# Substitutions in a minibinder against a Margulisiibacteriota transcriptional repressor

The surface covered by the binder was a patchwork of helices and loops, with charged side chains lying beside nonpolar ones. It belonged to a transcriptional repressor, or possibly one domain of it, from an unclassified member of Candidatus Margulisiibacteriota.

Target sequence: MEIRESIIRSLKQHSLKVTPQRIAIMEYLSGTKAHPTAENIRAALEKTFPSLSFATIYNTLEMLVETKLVSRLKISEESRINYDFFTDPHHHFYCRICGKVLDVHISCDVARKREVDGHCIEEVHGYFKGVCSQCR

The binder was an 82-residue miniprotein with three helices.

Starting sequence: NHLSREERRRLRRQDAIDDEYGRRLEELARDPDATEEDVDRLADRYREAMARQGREIDPDVVRAFFRTRFEYDRREERARAQ

Computed backbone of the complex, before any changes:
């Protein structure tokens, strides 16, 4: 209930219509750290939104990324796009063995200050690549 | 991502339904006599309208959405009155 209210407030603050599918997509994203794809989201919502097309979900996600309510991570090795509800600065790790995208903690002065060489950091893109602890 | 002309028209009709029912829900939130039954009835009409435009939604999901939005809008109205 509290997360739905937070989502409603965020949508309204960005002058976006509050609709059932937008709440459902954002609520699903808020409850997972699996960094789902649009197809993962479509599959998860199939029972409650059986006719919701991939195109509708993708367009919704793109709008949410454009308004910075959701982050997008492009995994070039897999030619896929993963989505993240948690937009605060943090880092990702891509495992080339299992294909998972994991959150990682990097202690770094640049990341903490949101600044480098006097430049203001608004976004950081990319990920570390390697073999995760489960696949080692 | 190229939608057919028919798909674009369907999406426009769905957007219009969202606009209409958003306005009606805000009107209910401002009505001191509005009841949860009124909100549920509006939710059911929205679901029926969306189904006619090819968008099926679980009835309980729609009702929960409308009740949550109604409660949020009502609190927002009270805050503005102060």
């Amino acid at each position: 209930m509290e997360i739905r209210e937070s989502i409603i407030r965020s949508l309204k603050q960005h002058s976006l219509k509050v609709t059932p599918q937008r709440i459902a997509i954002m609520e699903y994203l808020s409850g997972t750290k699996a960094h789902p794809t649009a197809e993962n989201i479509r599959a998860a919502l199939e029972k409650t939104f059986p006719s919701l097309s991939f195109a509708t979900i993708y367009n919704t996600l793109e709008m949410l990324v454009e308004t910075k309510l959701v982050s997008r991570l492009k995994i070039s090795e897999e030619s896929r796009i993963n989505y993240d509800f948690f937009t605060d600065p943090h880092h990702h790790f891509y495992c080339r063995i299992c294909g998972k995208v994991l959150d990682v903690h990097i202690s770094c002065d640049v990341a903490r200050k949101r600044e480098v060489d006097g430049h203001c950091i608004e976004e950081v893109h990319g990920y570390f690549k390697g073999v995760c602890s489960q696949c080692r | 991502n190229h939608l057919s002309r028919e798909e674009r028209r369907r999406l426009r009709r769905q957007d219009a339904i969202d606009d209409e029912y958003g306005r009606r829900l805000e009107e209910l939130a401002r009505d001191p006599d509005a009841t949860e039954e009124d909100v549920d009835r509006l939710a059911d009409r929205y679901r029926e309208a969306m189904a006619r435009q090819g968008r099926e939604i679980d009835p309980d999901v729609v009702r929960a959405f409308f009740r949550t939005r109604f409660e949020y809008d009502r609190r927002e109205e009270r805050a503005r009155a102060q």

All structures and outcomes described here were computed, and none was tested experimentally. Each trial made one substitution in the reference, meaning the best design so far, initially the starting design.

## Trial 1: T68S

T68S, in binder helix 3, was predicted to destabilize the complex greatly. Threonine had packed against target R4, whereas the serine variant could not be placed reliably on the target. Serine keeps the hydroxyl but lacks the methyl group, so lost nonpolar bulk may have been responsible.

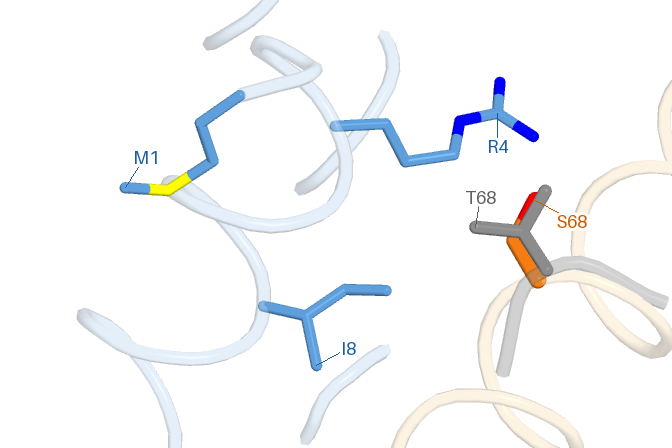
T68S is shown near target M1, R4 and I8, with the old side chain gray, the new one orange and target residues blue. Only one of the repeated predictions is pictured each time, with dashes for its possible hydrogen bonds; some don't hold up in repeat predictions, and the text doesn't count them.

## Trial 2: D15P

D15P, in binder helix 1, was predicted to be strongly deleterious. Aspartate had only grazed target K17, yet with proline no dependable binding mode emerged. Proline cannot donate a backbone hydrogen bond and probably disturbed the helix.

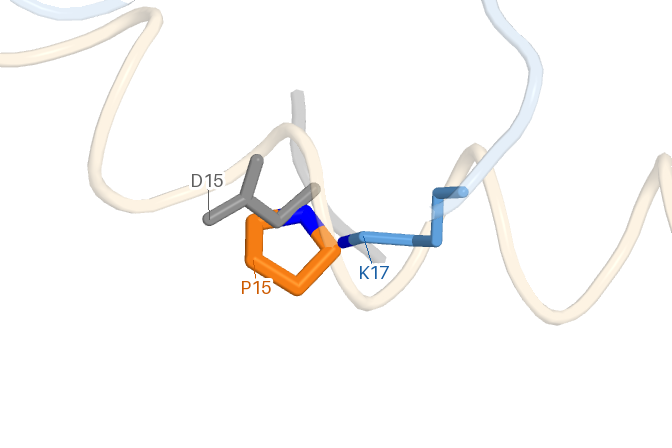
D15P is overlaid on the reference pose beside target K17.

## Trial 3: D19E

The helix 1 substitution D19E was predicted to destabilize the complex severely. Aspartate had formed a salt bridge with target K17, but glutamate made only marginal contact with that lysine. Since the charge was unchanged, the extra methylene presumably put the carboxylate out of position.

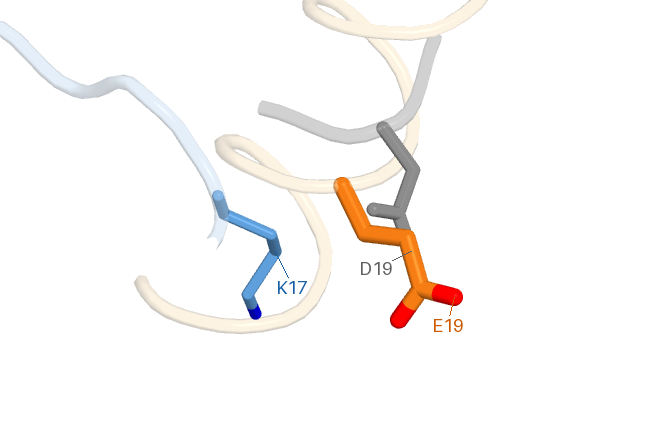
D19E is shown with target K17.

## Trial 4: L11I

L11I, also in helix 1, was predicted to be deleterious. Leucine had brushed target T56, and isoleucine brushed A55, T56 and N59. These faint contacts did not explain the result.

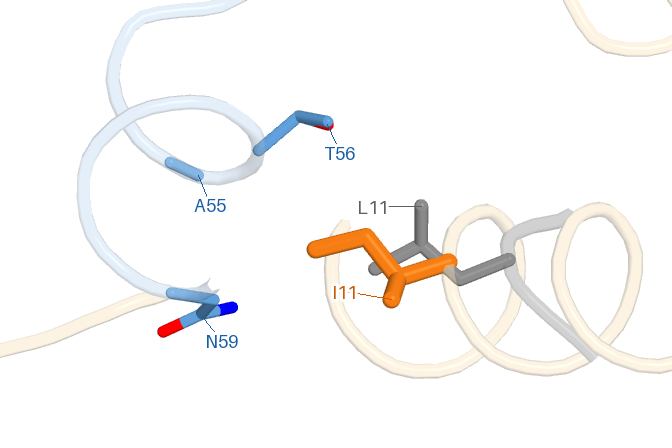
L11I is shown with target A55, T56 and N59.

## Trial 5: I57R

I57R, in the binder loop before helix 3, was predicted to be highly deleterious. Isoleucine had rested against target F49, and the arginine variant had no reliable placement. A long, charged side chain was probably a poor replacement for compact hydrocarbon beside this aromatic ring. The starting design remained the reference.

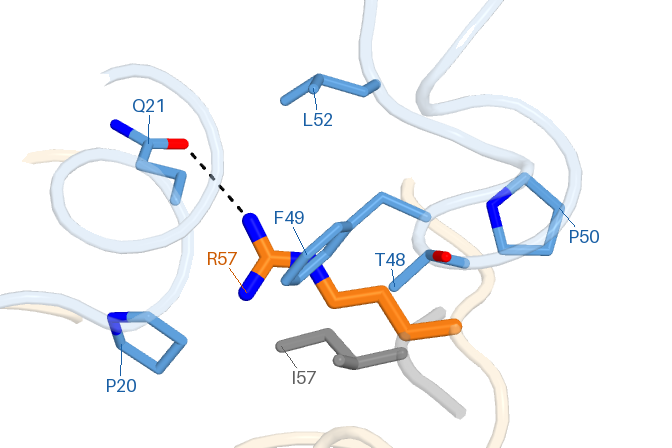
I57R is shown among target P20, Q21, T48, F49, P50 and L52.

## Trial 6: R10E

The charge reversal R10E, in helix 1, was predicted to stabilize the complex. Arginine had made no persistent target contact, while glutamate lightly touched target S53. Elsewhere, binder E7 gained packing against target A55, and binder L11 against target N59. Binder R55 lost its hydrogen bond to target Q21 and gained one to the backbone of S51.

The benefit may therefore have come from a small resettling of helix 1 and the loop, more than from the glutamate's own contact. R10E was carried forward into the new reference.

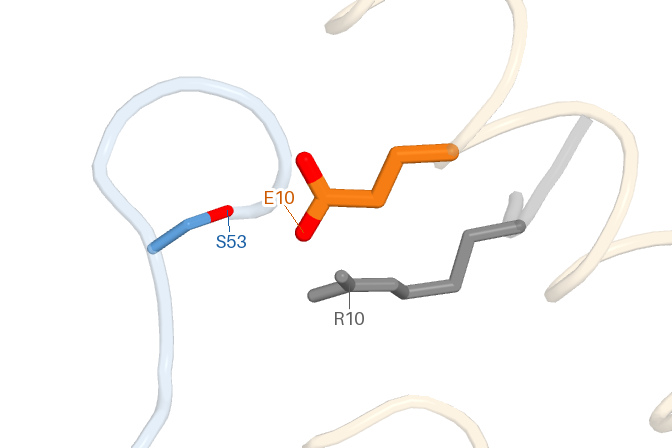
R10E is shown with target S53.

## Trial 7: D18Y

D18Y, in helix 1, was predicted to destabilize the complex greatly. Aspartate had packed against target T19. Tyrosine reached K17, V18 and T19 and hydrogen-bonded to the V18 backbone. The added contacts did not account for the outcome, a reminder that touching more of the target need not improve a design.

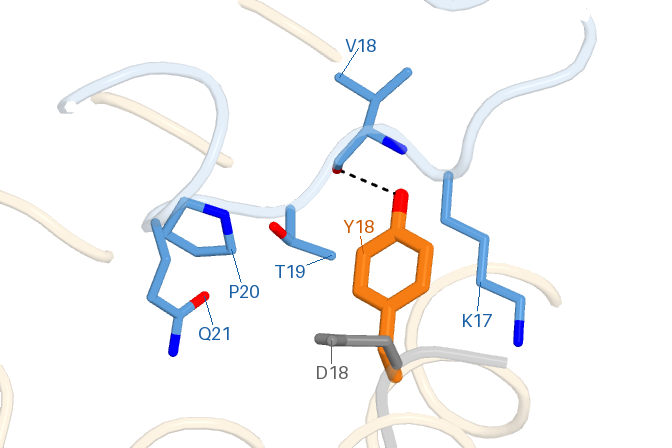
D18Y is shown with target K17 through Q21.

## Trial 8: D18S

At the same position, D18S was predicted to be strongly deleterious. With serine replacing the aspartate that had lain against target T19, the binder's position became uncertain. Both a larger and a smaller neutral residue had fared badly, suggesting that the carboxylate itself mattered.

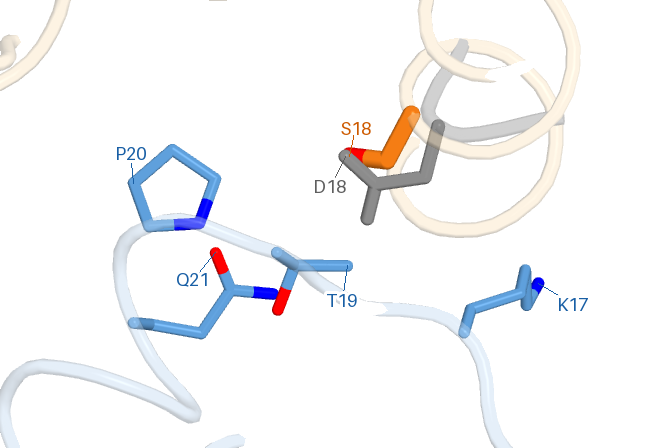
D18S is overlaid on the reference pose near target K17, T19, P20 and Q21.

## Trial 9: E56V

The loop substitution E56V was predicted to be neutral and was not retained. Like glutamate, valine packed against target P50, and it also made a backbone hydrogen bond to S51. Neither interaction requires a charged side chain, which may explain the tolerance.

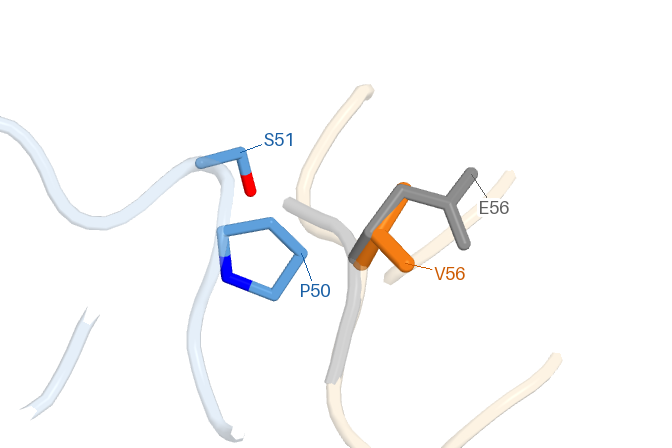
E56V is shown with target P50 and S51.

## Trial 10: L11N

A large destabilization was predicted for L11N in helix 1. In the reference carrying R10E, leucine packed against target T56 and N59, whereas asparagine scarcely reached either. Even polar residues offer surfaces for packing, and the more polar, less bulky asparagine apparently covered these poorly.

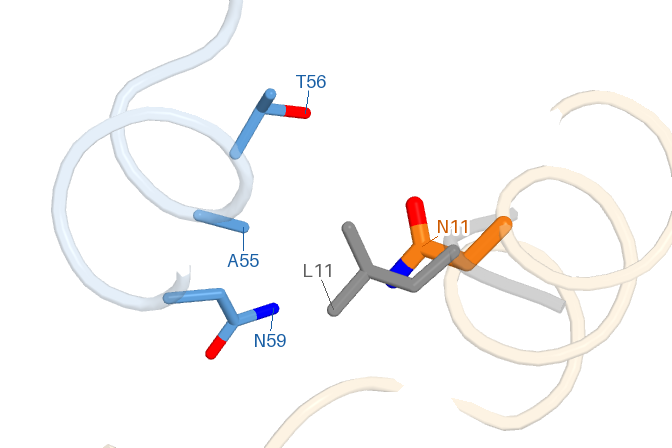
L11N is shown with target A55, T56 and N59.

## Trial 11: E76A

E76A, in helix 3, was predicted to be highly deleterious. Glutamate had formed a salt bridge with target K12, and alanine made no lasting contact. A new hydrogen bond between binder D18 and target Q21 did not compensate. Target K12 also lay near the positive binder R69, so the glutamate may have helped binder D73 offset that repulsion.

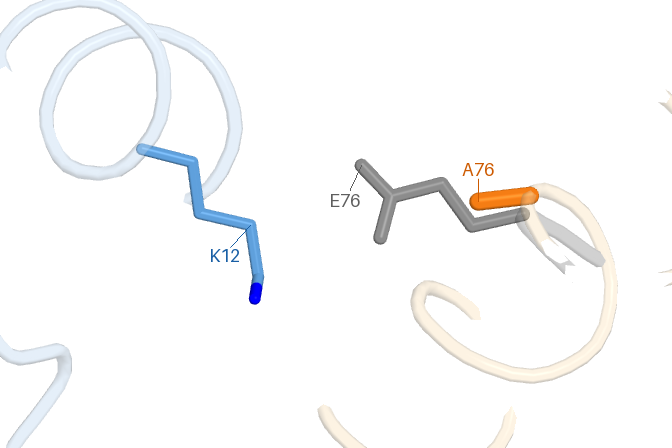
E76A is shown with target K12.

## Trial 12: E56A

E56A, in the loop, was predicted to leave stability essentially unchanged and was not kept. Packing against target P50 gave way to glancing contacts with T48, F49, P50 and S51. Together with E56V, this suggested that the side chain here contributed little.

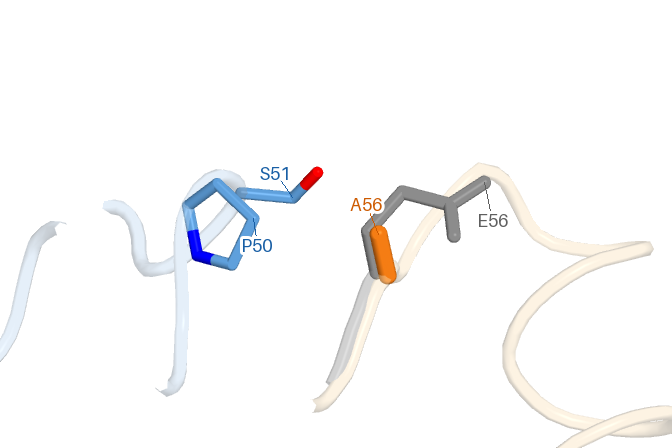
E56A is shown with target P50 and S51.

## Trial 13: R75E

Reversing a helix 3 charge with R75E was predicted to be neutral, and the reference was unchanged. Arginine's salt bridge to target E5 disappeared, and glutamate found no steady partner. This pair appeared dispensable, unlike the one made by the adjacent binder E76.

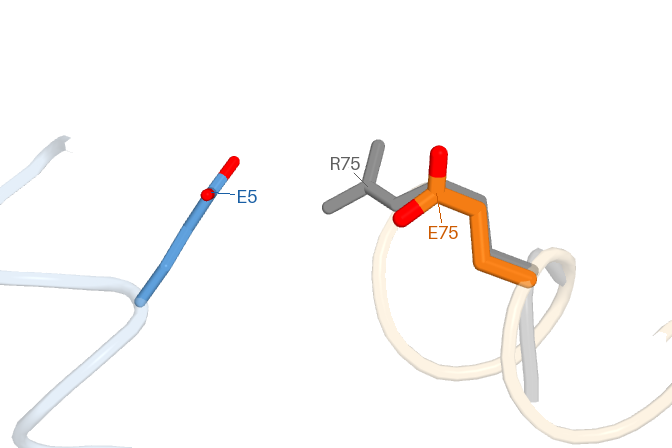
R75E is shown with target E5.

## Trial 14: T68M

T68M, in helix 3, was predicted to be neutral and was not adopted. Methionine preserved the packing against target R4 and extended it to I8, while binder Y72 gained packing against target E5. Taken with T68S, tested on the earlier reference, this suggested that the position needed some nonpolar bulk but gained little from more.

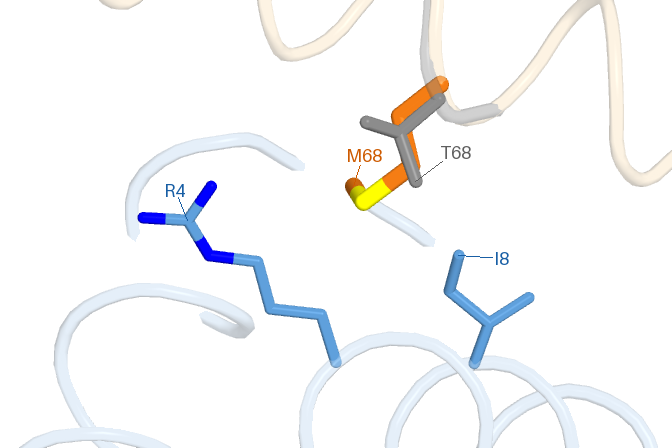
T68M is shown with target R4 and I8.

## Trial 15: L11I

L11I, now made in the presence of R10E, was predicted to be neutral and was not kept. Leucine had packed against target T56 and N59, and isoleucine retained only the N59 packing. Binder R55 also lost its hydrogen bond to the backbone of target S51. The same substitution had been deleterious in trial 4, so its predicted effect depended on the surrounding sequence, perhaps through the seating of helix 1.

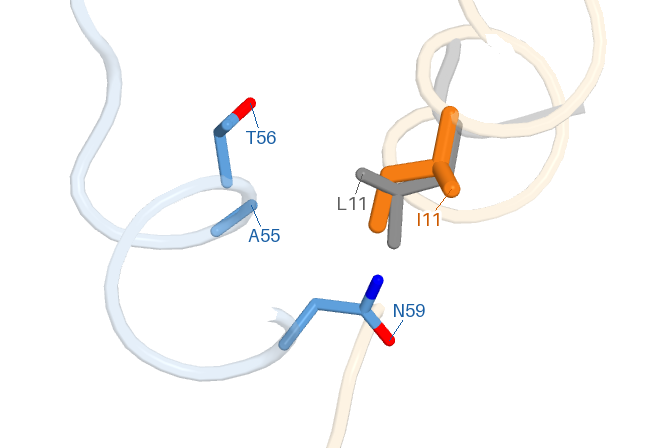
L11I is shown beside target A55, T56 and N59.

## Trial 16: D18L

D18L, in helix 1, was predicted to destabilize the complex severely. Aspartate had packed against target T19, but leucine yielded no trustworthy arrangement of the two proteins. Leucine branches as aspartate does but is nonpolar, which strengthened the inference that this site favored a carboxylate.

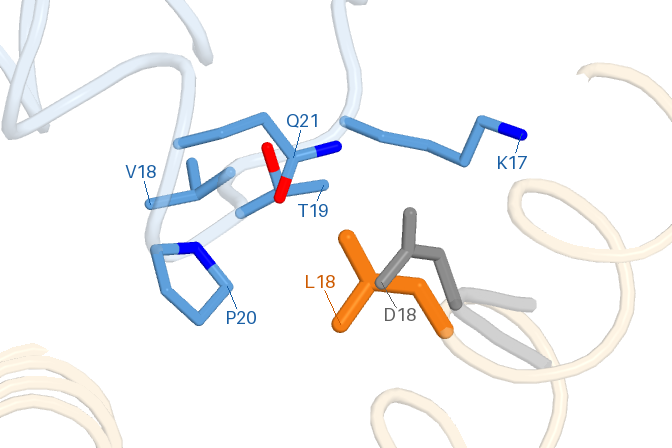
D18L is overlaid on the reference pose near target K17 through Q21.

## Trial 17: R55M

R55M, in the loop, was predicted to be beneficial. Arginine had hydrogen-bonded to target S53, T56 and the backbone of S51, whereas methionine packed against target F49. Binder E10 gained a hydrogen bond to target S53, and binder D18 gained one to target Q21. In helix 3, binder Y72 gained packing against target E5, while binder V61 lost its packing against target F49.

Flexible, nonpolar methionine plausibly suited the aromatic ring, and removing arginine may have freed target S53 for binder E10. R55M was carried forward.

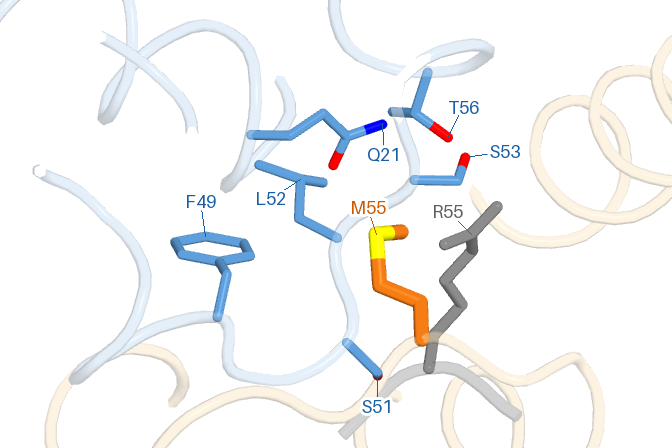
R55M is shown among target Q21, F49, S51, L52, S53 and T56.

## The design carrying R10E and R55M

The best design overall combined R10E and R55M. It was predicted to be a large improvement on the starting design, and its interface was modelled with confidence.

Final sequence: NHLSREERRELRRQDAIDDEYGRRLEELARDPDATEEDVDRLADRYREAMARQGMEIDPDVVRAFFRTRFEYDRREERARAQ

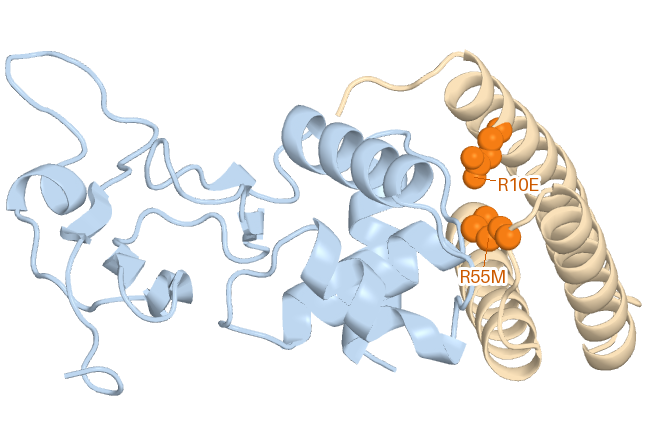
The whole complex is shown with the target pale blue, the binder pale orange and the side chains from R10E and R55M as orange spheres.

## What the target wanted from a binder

Along binder helix 1, the predictions favored short acidic side chains at positions 18 and 19, with D18 against target T19 and Q21, and D19 paired with target K17. They also favored glutamate at position 10, near target S53, and an aliphatic residue at position 11, against target T56 and N59. Leucine was the safer choice there.

In the binder loop, they favored nonpolar M55 and I57 against target F49. Along helix 3, they favored threonine or methionine at position 68, beside target R4, and glutamate at position 76, opposite target K12. Binder F65 and Y72 packed broadly in the models, around target P20 and I8 respectively, but were never varied. Binder positions 56 and 75 tolerated the substitutions tried.

The predictions argued against proline at binder position 15, replacing D18, lengthening D19, trimming T68 or E76, and putting a polar side chain at position 11 or a charged one at position 57.